# Designing a nanobody against the LexA repressor, one replacement at a time

The target is the LexA repressor from Blautia, possibly a single domain of it.

Target sequence: MKTEPTKRQMDVYNFIVAYITKNMYSPSVRDICKAIGINSTSAVWVHLEALKRWGLIDYQPAQTRSIVLKGYKLVKE

Starting nanobody, numbered straight through from its first residue: QVQLVESGGGLVQAGGSLKVSCAASGRTFSTATMAWFRQAPGKEREFVSGINRDRITLYADSVKGRFTISRDNTKNTVSLQMDSLKPEDTAVYYCAADTRSDGTLIPTEPWDYWGQGTQVTVSS

Here is the predicted structure of the unmutated complex.
């Protein structure tokens, strides 16, 4: 049994956090593919579901750019 | 090299307020992403709040609405105003800097500079 996210899962998570904190909106799946060097959107969906299971993110599969960070509040002053 | 020195810690009663500050020396502060972490006895260090060079801020849910992070690029300081303090806020508070990012703010990545910490104790 896993006790923490994999390195690859954390790479995806850290990109999502960086993207949201820089842009104030969610990356798309295509943005993640490009940034991480993953050729398959299916592989990205697997990582997103794993991150959701870990309680690090939430998202709605039917909506583009719907990823939110769990446990944090983002504020632009 | 960057040096970070925290100040402003102390003992305060529950419901009270306290401001901790972090002074940066050395290289240019204005482009660094700055953050506060805290570590209570027997617990892992946890992210409290961060602020990037564009003043986009991130707060852990546990402190949202009670804590306010700010930065003053002319004095090279980052501050954390802590209101409505609770005993569970008791911890050593650490200032951290990420000077290698392009303005991103990632709580879980390594931060390249750390201060020595300042103790905050909240009595009931």
């Amino acid at each position: 049994m896993k006790t923490e996210p994999t390195k690859r899962q954390m790479d995806v998570y850290n990109f999502i956090v960086a993207y949201i904190t820089k842009n104030m909106y969610s990356p798309s799946v295509r943005d993640i593919c490009k940034a991480i060097g993953i050729n398959s959107t299916s592989a990205v969906w697997v990582h997103l579901e794993a991150l959701k299971r870990w309680g690090l993110i939430d998202y709605q599969p039917a909506q583009t750019r719907s990823i939110v960070l769990k446990g944090y509040k983002l504020v632009k002053e | 090299q960057v040096q970070l020195v925290e100040s402003g810690g102390g003992l305060v009663q529950a419901g009270g307020s306290l401001k901790v500050s972090c002074a940066a020396s050395g290289r240019t502060f204005s482009t660094a992403t700055m953050a506060w972490f805290r570590q209570a006895p027997g617990k892992e260090r946890e992210f409290v709040s961060g602020i990037n060079r564009d003043r986009i801020t991130l707060y852990a849910d546990s402190v949202k609405g009670r804590f306010t992070i700010s930065r003053d690029n002319t004095k090279n300081t980052v501050s954390l105003q802590m209101d409505s303090l609770k005993p569970e806020d008791t911890a050593v508070y650490y200032c951290a800097a990420d000077t290698r990012s392009d303005g991103t703010l990632i709580p879980t990545e390594p931060w390249d500079y750390w201060g020595q910490g300042t103790q905050v104790t909240v009595s009931s």

Every structure and every verdict on binding here came out of a computer model; nothing was measured at the bench.

## Step 1: L58T

The first replacement was in CDR2, the second of the nanobody's three binding loops. The binder's L58 lay against two residues of a target strand, Y72 and L74. L58T put a smaller, partly polar side chain where a greasy one had been. You may want to guess the result before reading on, here and at each later step.

It would seem, from the prediction, that L58T left affinity for the target lower. The starting nanobody therefore remained the working design. The model did not settle on a way for the variant to sit, so its new contacts can't be read. A likely reason is that threonine offered too little greasy surface to cover Y72 and L74.

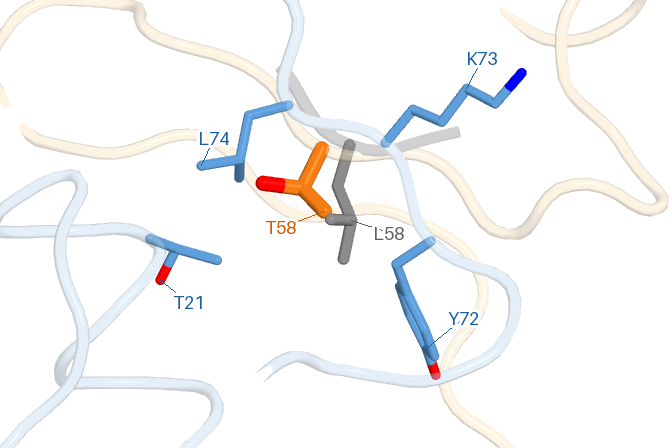
Close-up of L58T, with the old side chain in gray, the new one in orange and target residues T21, Y72, K73 and L74 in blue. Each close-up shows one of several predicted models, with close polar atoms joined by dashes; the discussion ignores those that don't recur across predictions.

## Step 2: D54P

Next came D54, also in CDR2. In the working design this acidic residue had no lasting contact with the target. D54P replaced it with proline, which is stiff and has no backbone N-H to offer a hydrogen bond.

Under D54P, predicted affinity for the target went down, and the working design stayed as it was. Again the model gave no placement it could stand behind. With no contact to lose at D54 itself, the harm may have come through the loop: proline limits the shapes a backbone can take, and this stretch perhaps needed one that proline disfavors.

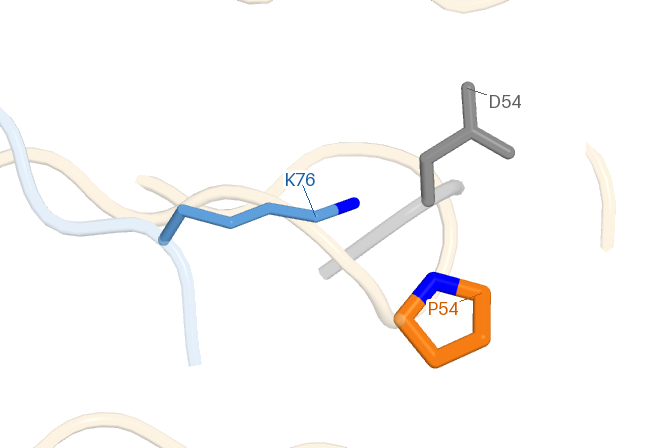
Close-up of D54P, with the variant laid onto the earlier design's pose and target residue K76 drawn.

## Step 3: L105I

Attention then moved to CDR3, the third loop. There, L105 rested on T21, a residue in a target helix, and its backbone also made a hydrogen bond to T21. L105I kept the side chain greasy and the same size, but moved the branch closer to the backbone.

As for L105I on this binder, the model had it binding the target more tightly. The replacement was kept, and the working design now carried I105. The listed contacts were the same as before: the backbone hydrogen bond to T21 and the packing against it. They do not explain the gain. A better fit of the branched side chain is possible, but that is only a guess.

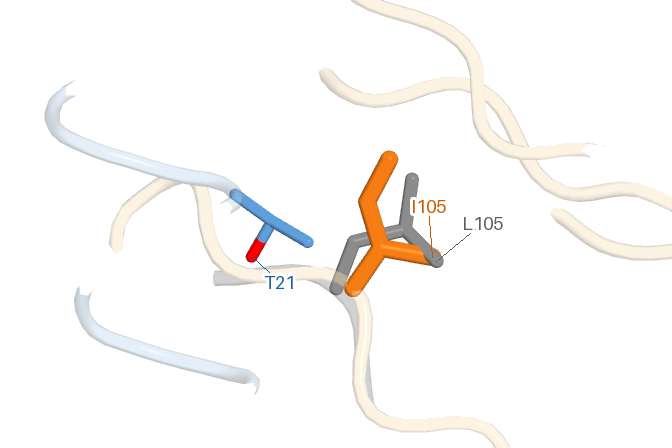
Close-up of L105I, with target residue T21 drawn.

## Step 4: I106T

The neighboring residue in CDR3 was I106. In the working design its side chain sat against N14 and A18, both on the target's helical face. I106T swapped it for a smaller side chain carrying a hydroxyl group.

Following I106T, the complex with the target was predicted to be less stable, so I106 was retained. No dependable arrangement of the variant emerged, which leaves its contacts unknown. The probable cost was greasy surface: threonine has less of it to set against A18 and the carbon atoms of N14.

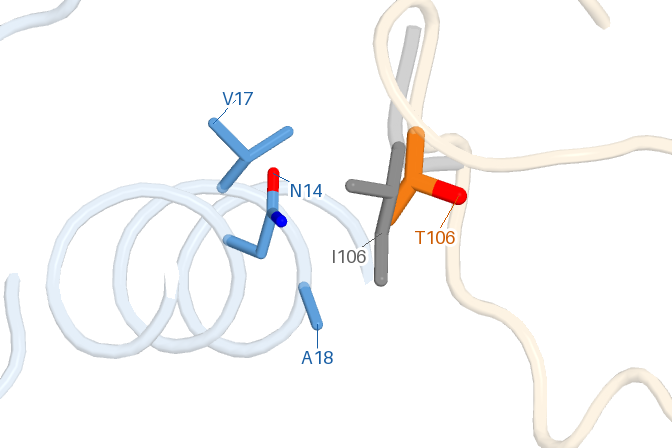
Close-up of I106T, with target residues N14, V17 and A18 drawn.

## Step 5: R55M

Back in CDR2, R55 made only fleeting contact with the target, near V75 and E77. R55M kept a long side chain but removed its positive charge.

It would seem that R55M left affinity for the target much lower, as the model saw it. The working design kept its arginine. The variant's position could not be pinned down, so there is no contact list to compare. Charge offers a reasonable explanation: E77 is acidic, and methionine cannot attract it as arginine can. Light contact in a model, then, did not mean that the residue was free to change.

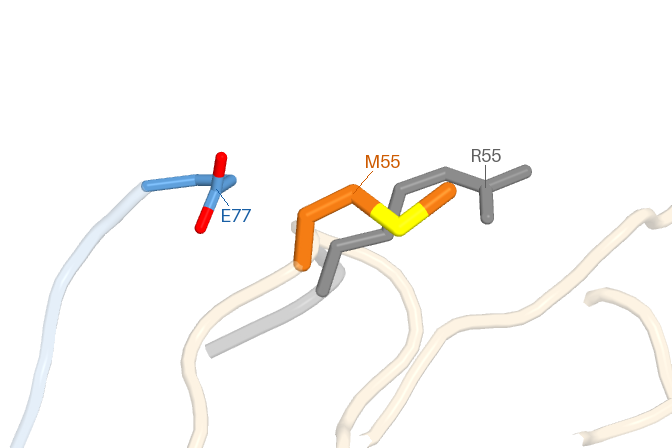
Close-up of R55M, with target residue E77 drawn.

## Step 6: G103L

G103 is in CDR3 and has no side chain. It came only briefly near T21 and K22 on the target. G103L introduced a large greasy group at this spot.

Under G103L, predicted affinity held steady. With no gain to justify a change, the working design kept G103. The new leucine did find something to touch, lying along K22, yet the added contact brought no predicted benefit. One possibility is that covering the flexible, charged lysine was worth little, or was offset by a cost to the loop that the contacts do not show.

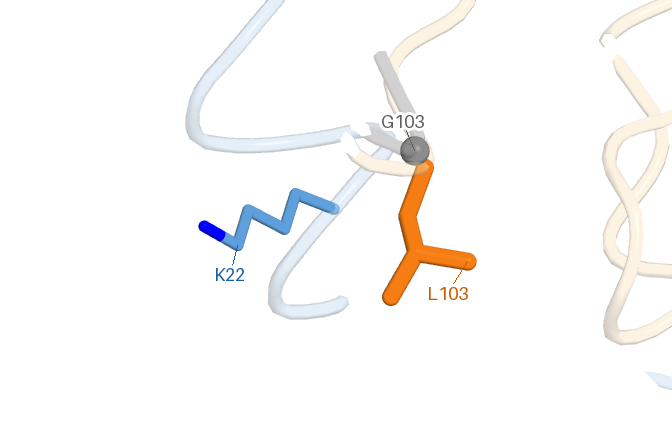
Close-up of G103L, with target residue K22 drawn.

## Step 7: D54Y

This step returned to D54, which still had no steady contact with the target. D54Y exchanged a small acidic side chain for a large aromatic one.

As for D54Y on this binder, it was predicted to bind the target more loosely. D54 stayed in the working design. The model reached no firm view of how the variant docks, so any reason is tentative. Bulk is the simplest candidate: a tyrosine ring takes up far more room than aspartate and may have disturbed the loop around it.

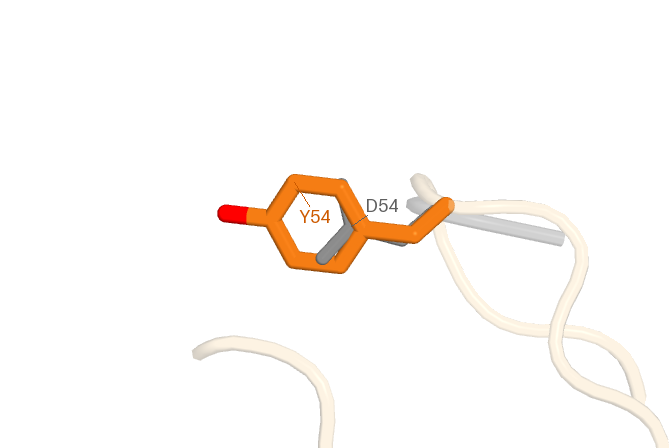
Close-up of D54Y, where no target residue is close enough to be drawn.

## Step 8: T57L

T57 in CDR2 ran alongside the target strand. Its backbone paired with the backbone of V75, and its side chain made another hydrogen bond to V75's backbone. T57L gave up that side-chain hydrogen bond for a larger, greasy group.

Following T57L, the complex with the target was predicted to be much more stable. The replacement was carried forward, so the working design now had both I105 and L57. The backbone pairing with V75 survived, and L57 packed against V75 and E77. Nearby, D54 gained a backbone hydrogen bond to K76, and R55 paired backbone to backbone with E77. Leucine probably helped by covering the greasy side chain of V75, although the neighbors' new contacts may have contributed too.

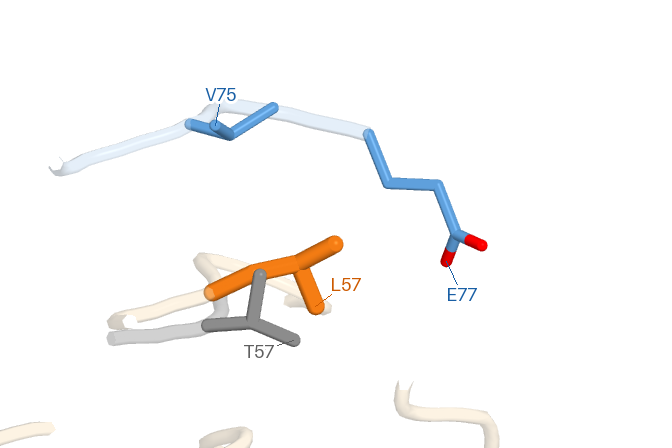
Close-up of T57L, with target residues V75 and E77 drawn.

## Step 9: L57K

The same position was then tested again. L57 now packed on V75 and E77 while its backbone paired with V75. L57K replaced the greasy side chain with a long, positively charged one.

It would seem that L57K left predicted affinity for the target where it was. The working design kept L57. The lysine held the backbone pairing and formed a salt bridge with E77, but the backbone hydrogen bonds from D54 to K76 and between R55 and E77 disappeared. The new charge attraction may simply have offset those losses and the loss of leucine's packing.

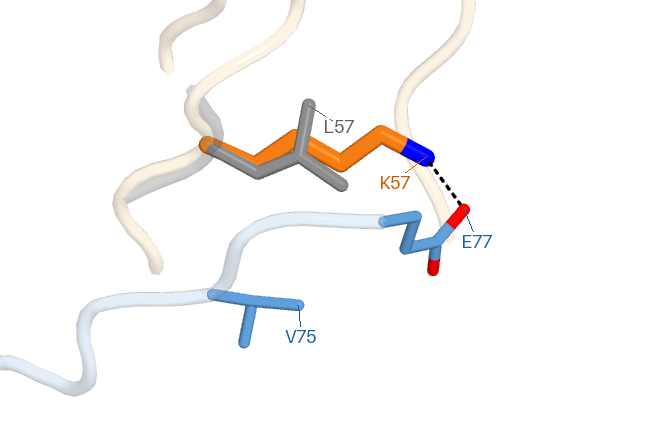
Close-up of L57K on the working design of this step, with target residues V75 and E77 drawn.

## Step 10: D54T

D54 now had a role, with its backbone hydrogen-bonded to K76 at the end of the target strand. D54T removed the negative charge but kept the side chain small and polar.

Under D54T, affinity for the target was predicted to hold steady, and the working design kept D54. The threonine's backbone made the same hydrogen bond to K76. Because that contact belongs to the backbone, the side chain's charge probably mattered little.

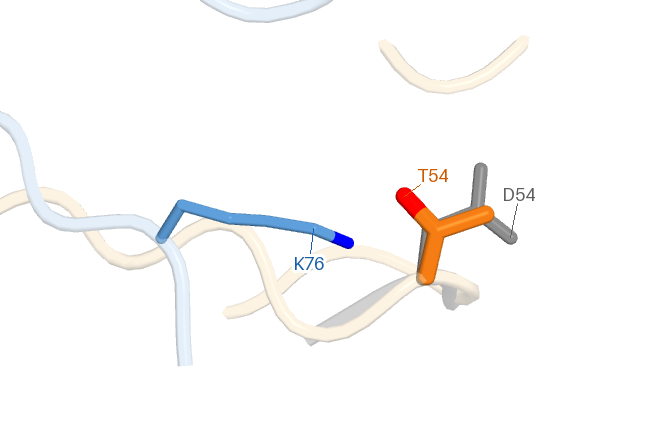
Close-up of D54T, with target residue K76 drawn.

## Step 11: I56P

I56, in the middle of CDR2, had the widest reach of the residues changed so far. Its side chain packed on T21, K22, M24, L74 and K76, bridging the target's helix and strand. I56P put a rigid proline there.

As for I56P on this binder, the model had it binding the target far more loosely. I56 remained. The proline had only slight contact with V75. The backbone hydrogen bonds from D54 to K76 and between R55 and E77 were lost, as was L57's packing on V75; a new side-chain hydrogen bond from R55 to V75's backbone did not make up for them. Proline probably failed twice, covering less greasy surface and bending the loop out of line.

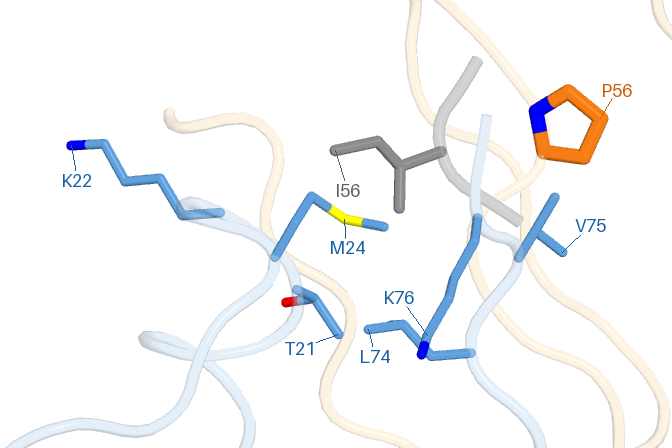
Close-up of I56P on the working design of this step, with target residues T21, K22, M24, L74, V75 and K76 drawn.

## Step 12: T104A

In CDR3, T104 packed on A18 and K22 of the target. T104A trimmed it to a single methyl group, removing the hydroxyl.

Following T104A, the complex with the target was predicted to be more stable. The replacement was adopted, and the working design now carried I105, L57 and A104. A104 still packed on A18 and K22. Elsewhere, N52's side chain gained a hydrogen bond to T21's backbone and T108 came to rest on M10, while D102 lost a backbone hydrogen bond to K22. Perhaps the smaller, less polar residue suited the spot beside A18 better, but these scattered changes leave the cause uncertain.

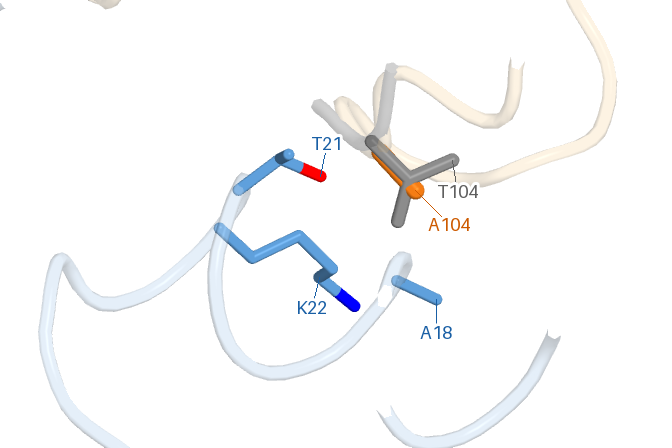
Close-up of T104A, with target residues A18, T21 and K22 drawn.

## Step 13: I56V

I56 came up again, now packing on T21, M24, L74 and K76. I56V shortened the side chain by one carbon and kept it greasy, with its branch next to the backbone.

It would seem that I56V left affinity for the target where it was, again by prediction. The working design kept I56. The valine still covered M24, L74 and K76 but no longer reached T21, and the neighboring Y59 lost its packing on V75. Keeping most of the greasy contact was probably enough to offset the smaller size.

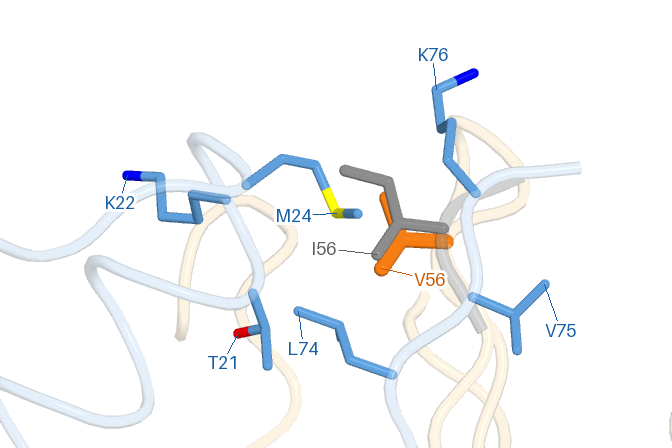
Close-up of I56V, with target residues T21, K22, M24, L74, V75 and K76 drawn.

## Step 14: L57K

L57K was tried once more, this time with A104 in place. As before, L57 packed on V75 and E77, and its backbone paired with V75.

Under L57K, predicted affinity for the target held steady, and L57 was kept. The lysine preserved the backbone pairing, packed on V75 and made a salt bridge with E77. In exchange, R55 lost its own salt bridge, packing and backbone pairing with E77. Two positive side chains probably competed for one acidic partner, so little was gained overall.

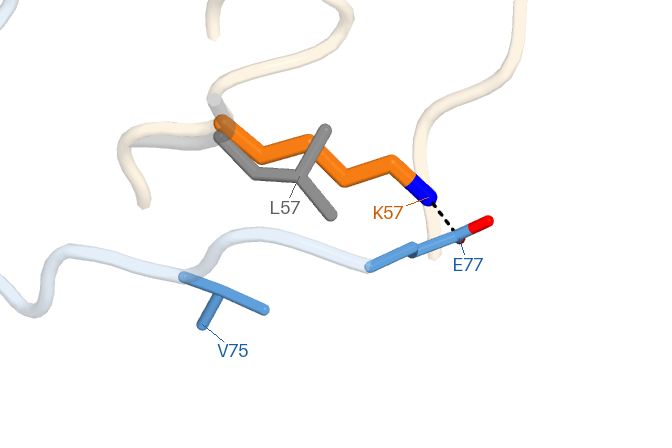
Close-up of L57K on the working design carrying A104, with target residues V75 and E77 drawn.

## Step 15: I56L

I56 still packed on T21, M24, L74 and K76. I56L kept the same number of carbons and the same greasy character, but moved the branch one carbon further out.

As for I56L on this binder, it was predicted to bind the target more loosely, and the working design kept I56. The leucine touched T21, M24 and L74 but not K76, and N52's side-chain hydrogen bond to T21's backbone was gone. Since size and greasiness barely changed, the shape of the side chain is the likelier cause.

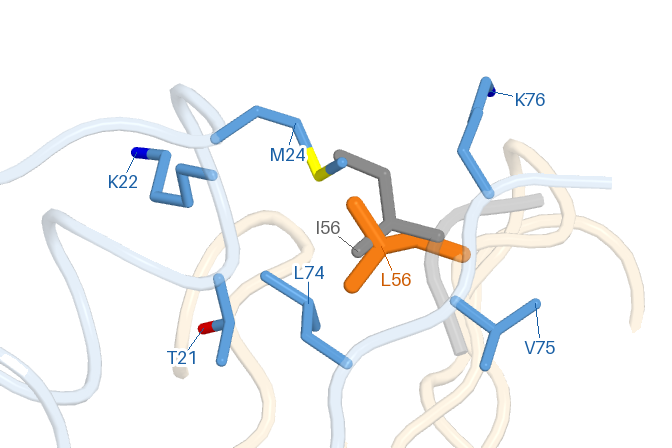
Close-up of I56L, with target residues T21, K22, M24, L74, V75 and K76 drawn.

## Step 16: I56P

I56P was also repeated with A104 present. The isoleucine it replaced had the same four packing partners as in the previous step.

Following I56P, the complex with the target was predicted to be much less stable, so I56 stayed. Proline kept only the contact with M24. The hydrogen bonds from N52 to T21, from D54 to K76 and between R55 and E77 all vanished. As before, a stiff residue with less greasy reach probably upset both its own contacts and its neighbors'.

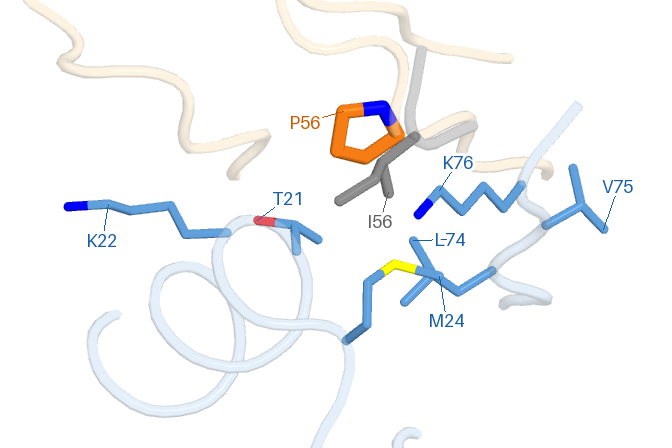
Close-up of I56P on the working design carrying A104, with target residues T21, K22, M24, L74, V75 and K76 drawn.

## The final design

The best design overall was the starting nanobody with L105I, T57L and T104A. The model predicted much stronger binding for it than for the start.

Final nanobody: QVQLVESGGGLVQAGGSLKVSCAASGRTFSTATMAWFRQAPGKEREFVSGINRDRILLYADSVKGRFTISRDNTKNTVSLQMDSLKPEDTAVYYCAADTRSDGAIIPTEPWDYWGQGTQVTVSS

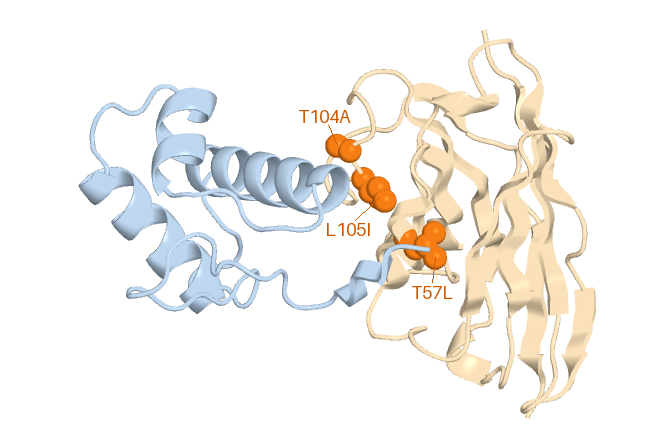
The whole final complex, with the target in pale blue, the binder in pale orange and the side chains that differ from the start shown as orange spheres.

## What this target wants from a binder

The predictions favor a CDR2 that lies along the target strand from Y72 to K76 and reaches E77. Position 56 is its greasy center. Isoleucine or valine suited it, leucine did less well, and proline was strongly disfavored both times. Position 57 wants a long side chain beside V75 and E77: leucine was far better than threonine, and lysine merely equaled leucine. Position 58 appears to need a greasy residue against Y72 and L74, though threonine was the only alternative tried.

Around these, R55 is best left alone, probably because its positive charge suits the acidic E77. Position 54 tolerated a small polar residue, aspartate or threonine, but not proline or tyrosine.

In CDR3, the predictions favor isoleucine at 105 beside T21, a greasy residue at 106 against N14, V17 and A18, and a small alanine at 104 near A18 and K22. Why 105 and 104 improved is less certain than the fact that the model preferred them. Filling position 103 with leucine added contact but no predicted gain.

The main things to avoid are proline at positions 54 and 56, polar replacements for the greasy residues at 58 and 106, and the loss of the positive charge at 55. A new contact is not an advantage in itself, either: what matters is whether it costs the neighbors theirs.